A surface made of exposed hydrophobic side chains, scattered charges and open backbone asks a binder to satisfy several kinds of chemistry at once. The site on this target, a putative amidohydrolase from Actinomycetes (possibly one domain of it), spread all three across a helix, a short strand and neighbouring loops.

Target sequence: MREGARRMLAEALKAEVDAYIAQFADQRDETGGRLVVRNGHHAPRTVLTSASAIEVRAPRVDDKRIDATTGERRRFFSAILPP

Starting minibinder, 94 residues: SPEERFLYVGYAVVAAAAGKKASPEELRKFARNFKNLSPSEREKIGEVLRDPETLAVAIDIKNRMLARYAARGVSAKERRRFRRRANEFIALGQ

Predicted complex (target, then binder):
Amino acid sequence: MREGARRMLAEALKAEVDAYIAQFADQRDETGGRLVVRNGHHAPRTVLTSASAIEVRAPRVDDKRIDATTGERRRFFSAILPP
Amino acid sequence: SPEERFLYVGYAVVAAAAGKKASPEELRKFARNFKNLSPSEREKIGEVLRDPETLAVAIDIKNRMLARYAARGVSAKERRRFRRRANEFIALGQ
């Protein structure tokens, strides 16, 4: 029961990150390197579900793009997990 | 769009519940073509979603995403479209 829910949530988080990366796959620096890439995983986090507490490690995104309006680096934000 | 992100994620949940992995391309295709799914495709997804654990995870993700979008200031119109589409996906298991 708990193992199945953990796997499903992990795949949801992975899918979310993969979609973000794919959306910007053609954005590259001057050398041709991609600006938005996967960079390992975050530290484990406990997520409370209706059934149980589940530990997950969300994929980390390295987004090198600079927002022209604010001057700050852009960041990936999960819609599933809080910051 | 918010509703397409849910469909993307929801299909990944269904695949995982069925012991499969869906490629990013398969997830994108599903999200883009959700409105045009055949009855056979709907039944296959519904069969997986009828599992109580799988359904609970899908609903939990819907509620989490809706709360996050509200907190980030996503418009009421976009949030209604999100809720409608997410509920249509979840209803495949009913």
């Amino acid at each position: 029961m708990r193992e199945g829910a953990r796997r499903m949530l992990a795949e949801a988080l992975k899918a979310e990150v993969d979609a973000y990366i794919a959306q910007f796959a053609d954005q590259r620096d001057e050398t041709g390197g991609r600006l938005v890439v996967r960079n390992g995983h975050h530290a484990p986090r406990t997520v409370l579900t209706s059934a149980s507490a589940i530990e997950v490690r969300a994929p980390r995104v390295d987004d090198k793009r600079i927002d022209a309006t604010t001057g700050e680096r852009r960041r990936f934000f999960s819609a599933i997990l809080p910051p | 769009s918010p509703e397409e992100r849910f469909l993307y994620v929801g299909y990944a949940v269904v695949a995982a519940a069925a012991g499969k992995k869906a490629s990013p391309e398969e997830l994108r295709k599903f999200a883009r073509n959700f409105k045009n799914l055949s009855p056979s495709e709907r039944e296959k997804i519904g069969e997986v979603l009828r599992d109580p654990e799988t359904l609970a995870v899908a609903i939990d993700i819907k509620n989490r995403m809706l709360a996050r979008y509200a907190a980030r200031g996503v418009s009421a119109k976009e949030r209604r479209r999100f809720r409608r589409r997410a509920n249509e996906f979840i209803a495949l298991g009913q």

All structures and effects described here came from computation rather than experiment.

Initially, binder helices 1 and 2 lay against the target helix, while binder helix 4 reached from target A5 and M8 to the loop spanning F77 to P83. Each round altered the current lead, the best design up to that point, and only improvements were carried forward.

## Round 1: Position 54

Changing T to M at position 54, in helix 4, was predicted to underperform the current lead. Methionine still touched target M8, but binder A16 and A17 lost that residue and binder L27 lost target A15. Although binder V13 gained target A12, the longer side chain probably disturbed the surrounding packing.

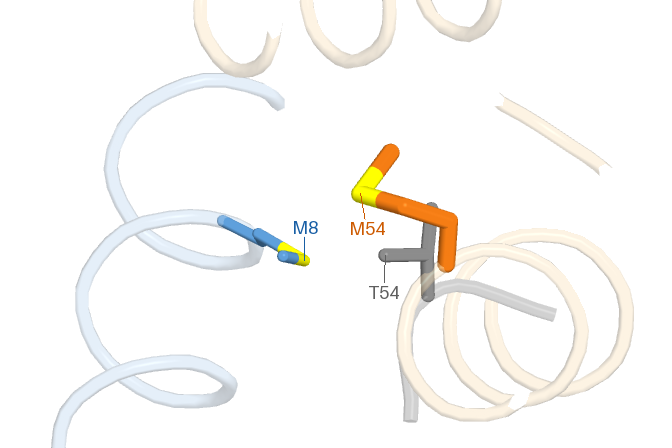
T to M at position 54 beside target M8, with the old side chain gray, the new one orange and target residues blue. In every panel, a dashed line is a polar contact in that particular model; the text goes by what most predictions agree on, which may be fewer bonds.

## Round 2: Position 9

The variant with W for V at position 9, in helix 1, was modelled as strongly affinity-lowering. Valine had fitted against target A12, E16 and I80, whereas tryptophan kept only A12. Binder R5 also lost its salt bridge to target E16, suggesting that the broad indole ring fitted poorly here.

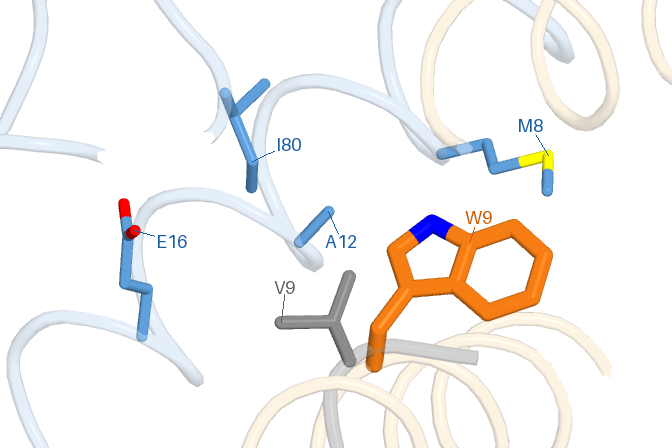
V to W at position 9, with target M8, A12, E16 and I80.

## Round 3: Position 17

A was changed to L at position 17, in helix 1, and predicted binding declined. Leucine retained target M8, but contacts shifted elsewhere: some formed, while binder V9, A16 and P24 lost target I80, M8 and D18, respectively. The extra bulk may have reseated the binder.

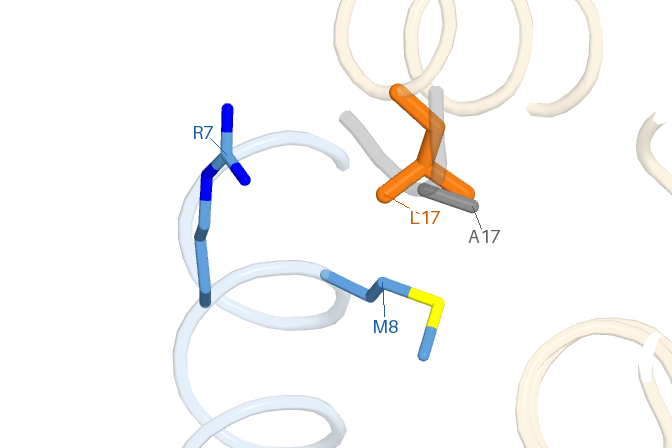
A to L at position 17, with target R7 and M8.

## Round 4: Positions 64 and 68

Together, R to E at position 64 and R to K at position 68 roughly matched the current lead in predicted binding. On helix 4, glutamate gave up a hydrogen bond to the target L48 backbone and gained packing against target L81 and P82. Lysine added a bond to the target L81 backbone but left P82 and P83. Gains and losses apparently cancelled.

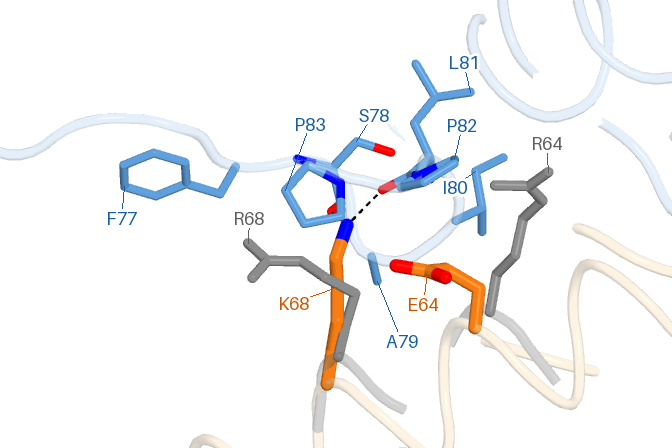
R to E at position 64 and R to K at position 68, with target F77 through P83.

## Round 5: Position 28

The change of R to G at position 28, in helix 2, was computed to preserve affinity. Neither residue made lasting contact with the target, so the arginine seemed dispensable.

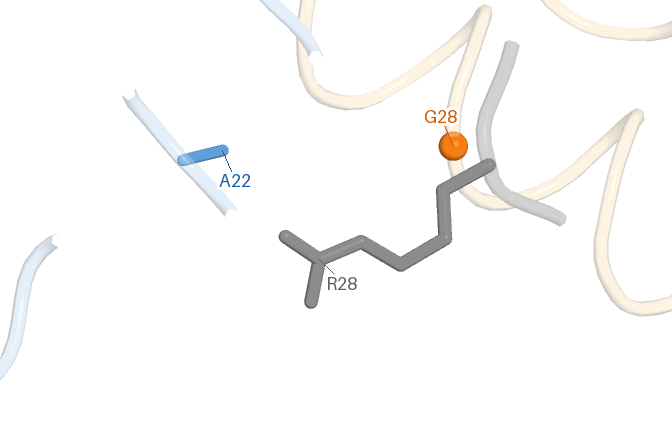
R to G at position 28, with target A22.

## Round 6: Position 12

A was changed to R at position 12, in helix 1, with little effect on predicted binding. Arginine kept the packing against target E11, added a salt bridge to it and reached target A15. Losses elsewhere, including those between binder A16 and A17 and target M8, may have offset this.

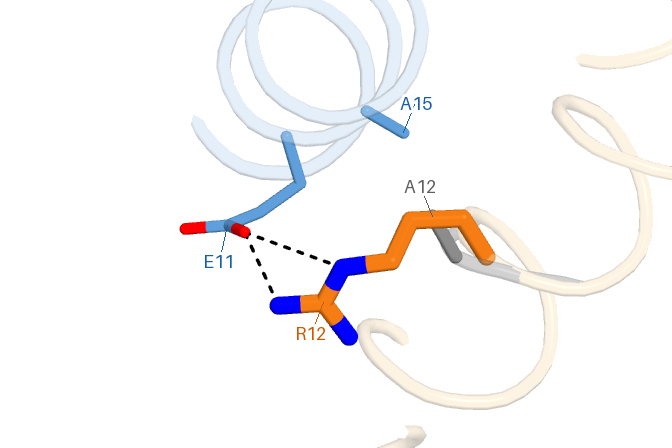
A to R at position 12, with target E11 and A15.

## Round 7: Position 64

Changing R to W at position 64 was predicted to outperform the current lead, and the variant replaced it. Tryptophan surrendered the hydrogen bond to the target L48 backbone but lay against V47 and T49 as well as I80. Nearby, binder D60 formed hydrogen bonds with target S50. A broad ring probably covered this largely nonpolar patch better than a flexible, charged chain.

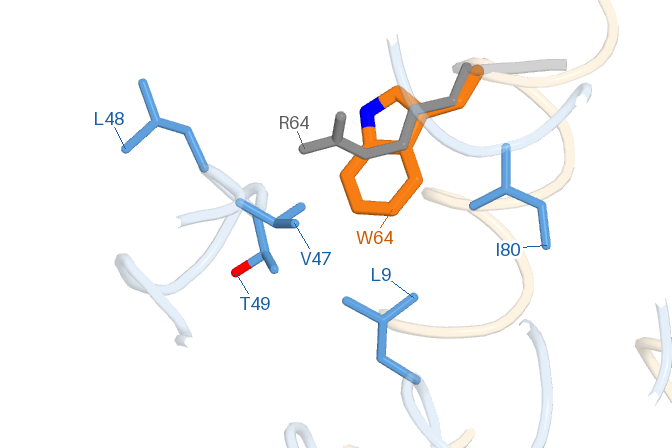
R to W at position 64, with target L9, V47, L48, T49 and I80.

## Round 8: Position 21

The change of K to E at position 21 was modelled as affinity-preserving. Lysine had rested against target E11, and glutamate put a like charge beside it. Water and the mobility of this binder loop may have softened the repulsion.

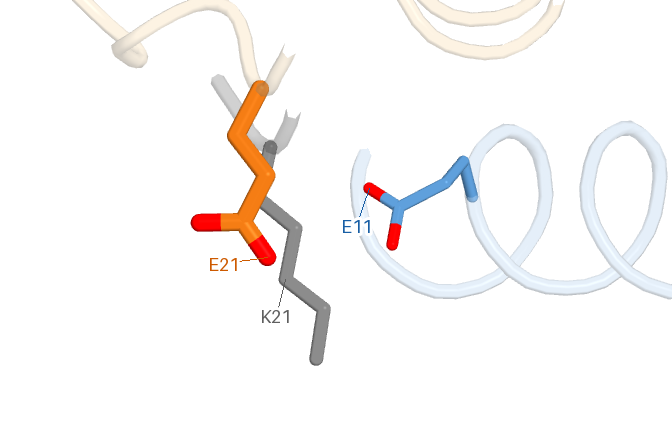
K to E at position 21, with target E11.

## Round 9: Position 28

R was changed to F at position 28, and the predicted outcome was a decline. Unlike arginine, phenylalanine reached target A19 and A22, and the backbone of binder A16 gained a hydrogen bond to target R7. These added contacts did not explain the result.

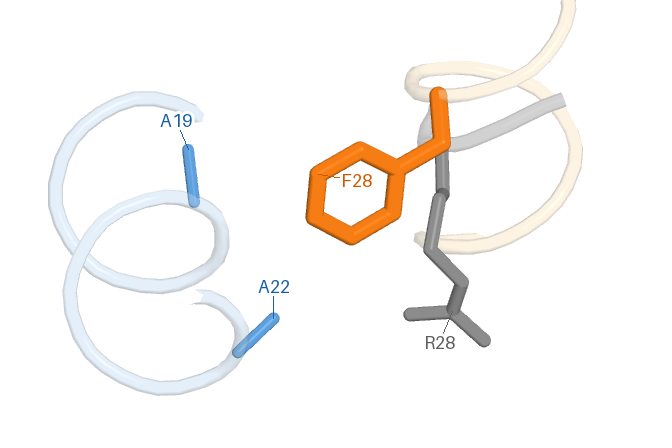
R to F at position 28, with target A19 and A22.

## Round 10: Position 54

Changing T to Q at position 54 left predicted binding below that of the current lead. Like methionine, glutamine kept target M8 while binder A16 and A17 lost it. Since polar and nonpolar replacements behaved alike, length was the likelier problem.

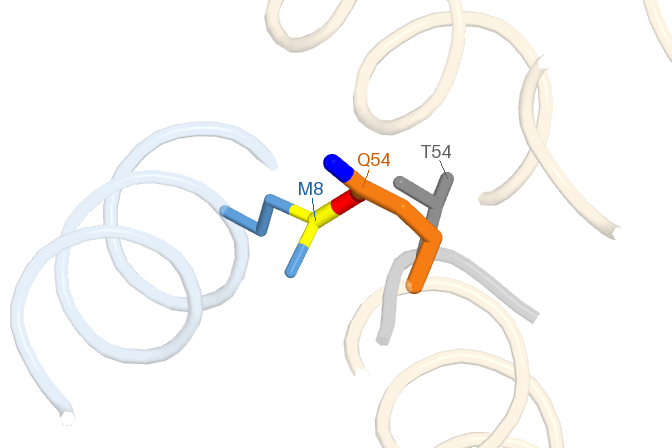
T to Q at position 54, with target M8.

## Round 11: Position 16

The change of A to Q at position 16, in helix 1, was computed to enhance affinity and was carried forward. Glutamine retained target M8 and E11 and extended to R7, although binder R72 lost target F77. A long, neutral polar side chain plausibly suited this border between hydrophobic and charged residues.

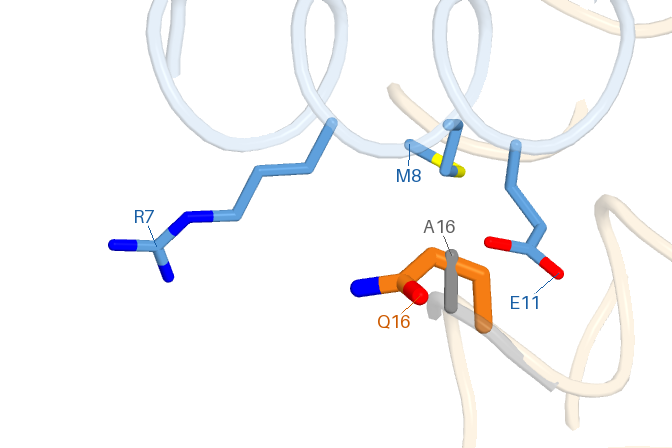
A to Q at position 16, with target R7, M8 and E11.

## Round 12: Position 70

A was changed to K at position 70, in helix 4, and predicted binding stayed about level. Neither side chain engaged the target consistently, so the new charge probably faced solvent.

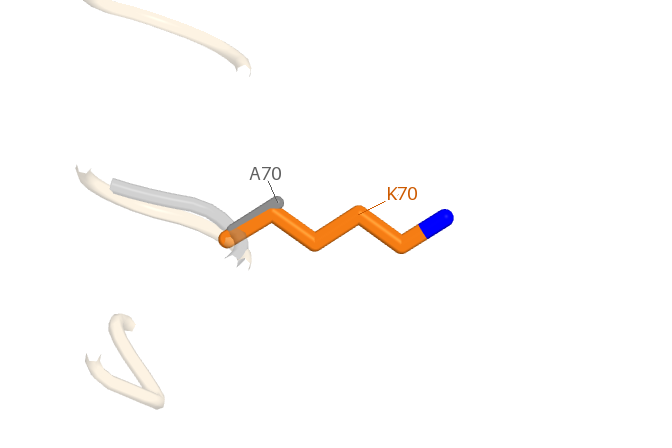
A to K at position 70, with no target residue near enough to show.

## Round 13: Positions 8 and 9

Y to R at position 8 with V to F at position 9 was predicted to outperform the current lead, and both were kept. Tyrosine had covered target A15 and A19, whereas arginine only grazed A19. Phenylalanine exchanged target A12 for A15 and, unlike tryptophan earlier, held E16 and I80. Binder K21 and L27 also gained target E11 and A15, respectively. Neither change was tried alone, so the credit could not be divided.

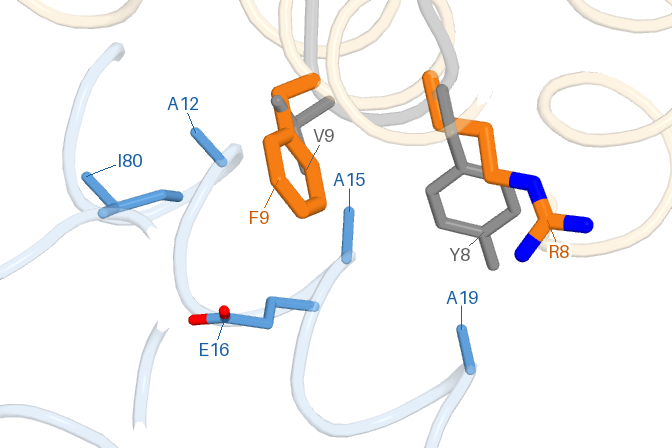
Y to R at position 8 and V to F at position 9, with target A12, A15, E16, A19 and I80.

## Round 14: Position 69

The change of Y to F at position 69, in helix 4, was modelled as affinity-preserving. Removing the hydroxyl ended steady contact with target A79, which apparently contributed little. The current lead kept its tyrosine.

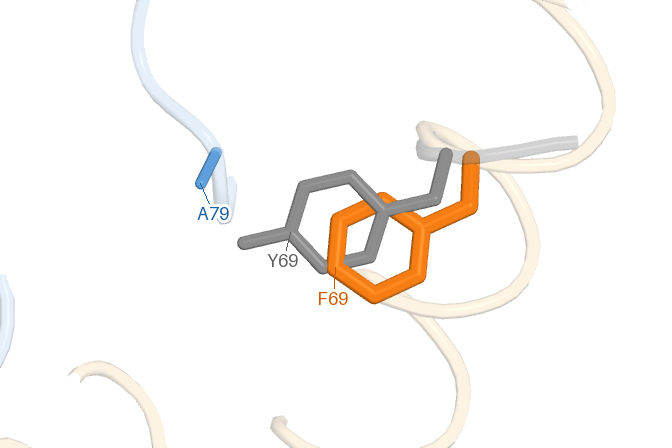
Y to F at position 69, with target A79.

## Round 15: Position 64

W was changed back to R at position 64, and predicted binding fell sharply. Arginine recovered the hydrogen bond to the target L48 backbone and kept I80, but lost L9, V47 and T49. This supported the inference that covering the patch mattered more than making that bond.

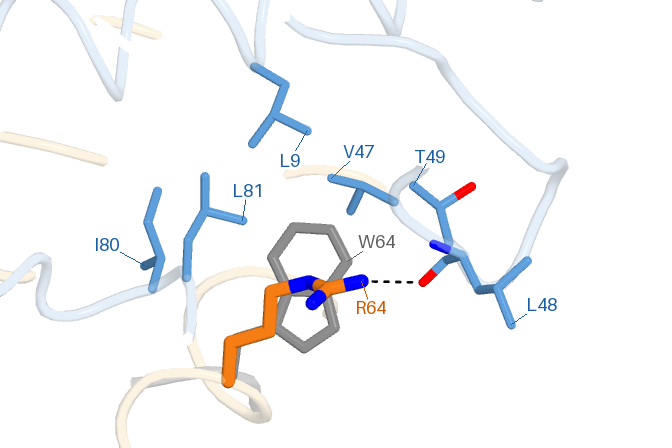
W to R at position 64, with target L9, V47, L48, T49, I80 and L81.

## Round 16: Positions 57 and 69

V to L at position 57 with Y to F at position 69 was predicted to underperform the current lead by a wide margin. Valine had sat against target A5 and M8, and tyrosine against A79, but the variant could not be placed reliably on the target. Because the change at 69 alone had been tolerated, suspicion fell on leucine, perhaps through crowding.

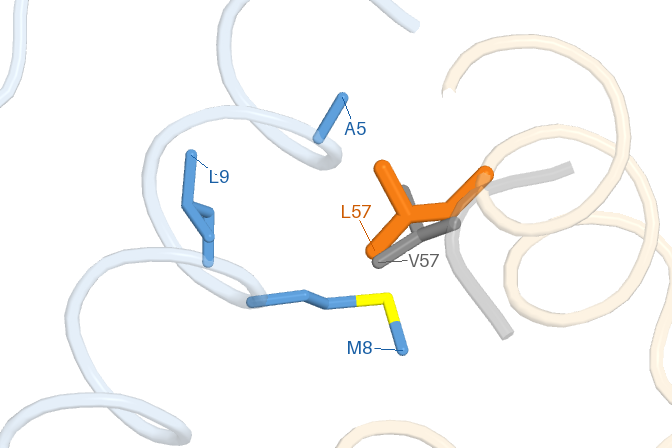
V to L at position 57, with target A5, M8 and L9.

## Round 17: Position 8

The change of R to L at position 8 was computed to lower affinity greatly. Whereas arginine had only brushed target A19, leucine pressed against A15, E16 and I80, the surface used by binder F9. Binder R5 lost its salt bridge to target E16, and binder L27 and R68 lost target A15 and P82, respectively. Competition for one patch may have shifted the binder.

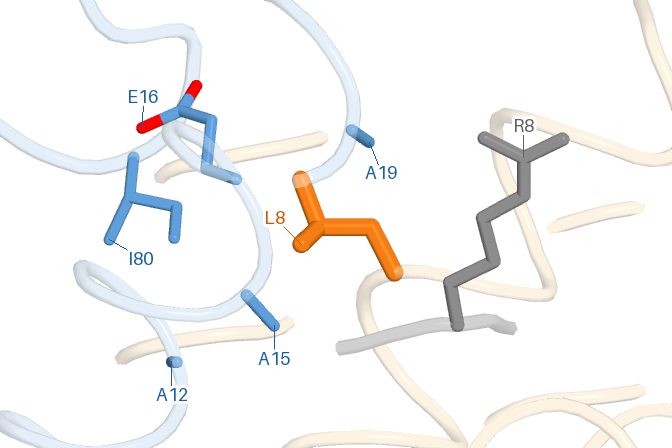
R to L at position 8, with target A12, A15, E16, A19 and I80.

## The resulting design

The best design emerged from round 13 and far surpassed the start in predicted binding. It carried Y to R at position 8, V to F at 9, A to Q at 16 and R to W at 64.

Final sequence: SPEERFLRFGYAVVAQAAGKKASPEELRKFARNFKNLSPSEREKIGEVLRDPETLAVAIDIKNWMLARYAARGVSAKERRRFRRRANEFIALGQ

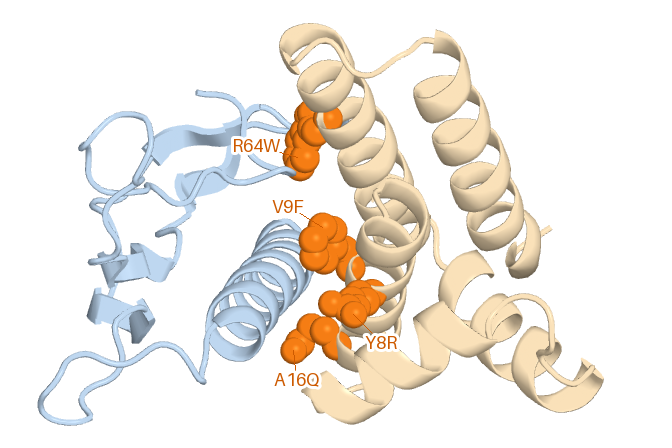
The final complex, with the target pale blue, the binder pale orange and side chains that differ from the start as orange spheres.

The predictions favored, most clearly, tryptophan at binder position 64, spanning target L9, V47, T49 and I80, with binder D60 hydrogen-bonded to target S50. On helix 1 they favored glutamine at 16 beside target R7, M8 and E11, and phenylalanine at 9 paired with arginine at 8. The preferred design also kept the salt bridge from binder R5 to target E16, compact binder residues V13, T54 and V57 around target M8, and binder M65, R68 and R72 along the target loop.

The predictions disfavored longer side chains at binder positions 17, 54 and probably 57, as well as tryptophan at 9, leucine at 8 beside F9, and phenylalanine at 28. Altering charge at binder positions 12, 21 or 70 brought no expected gain.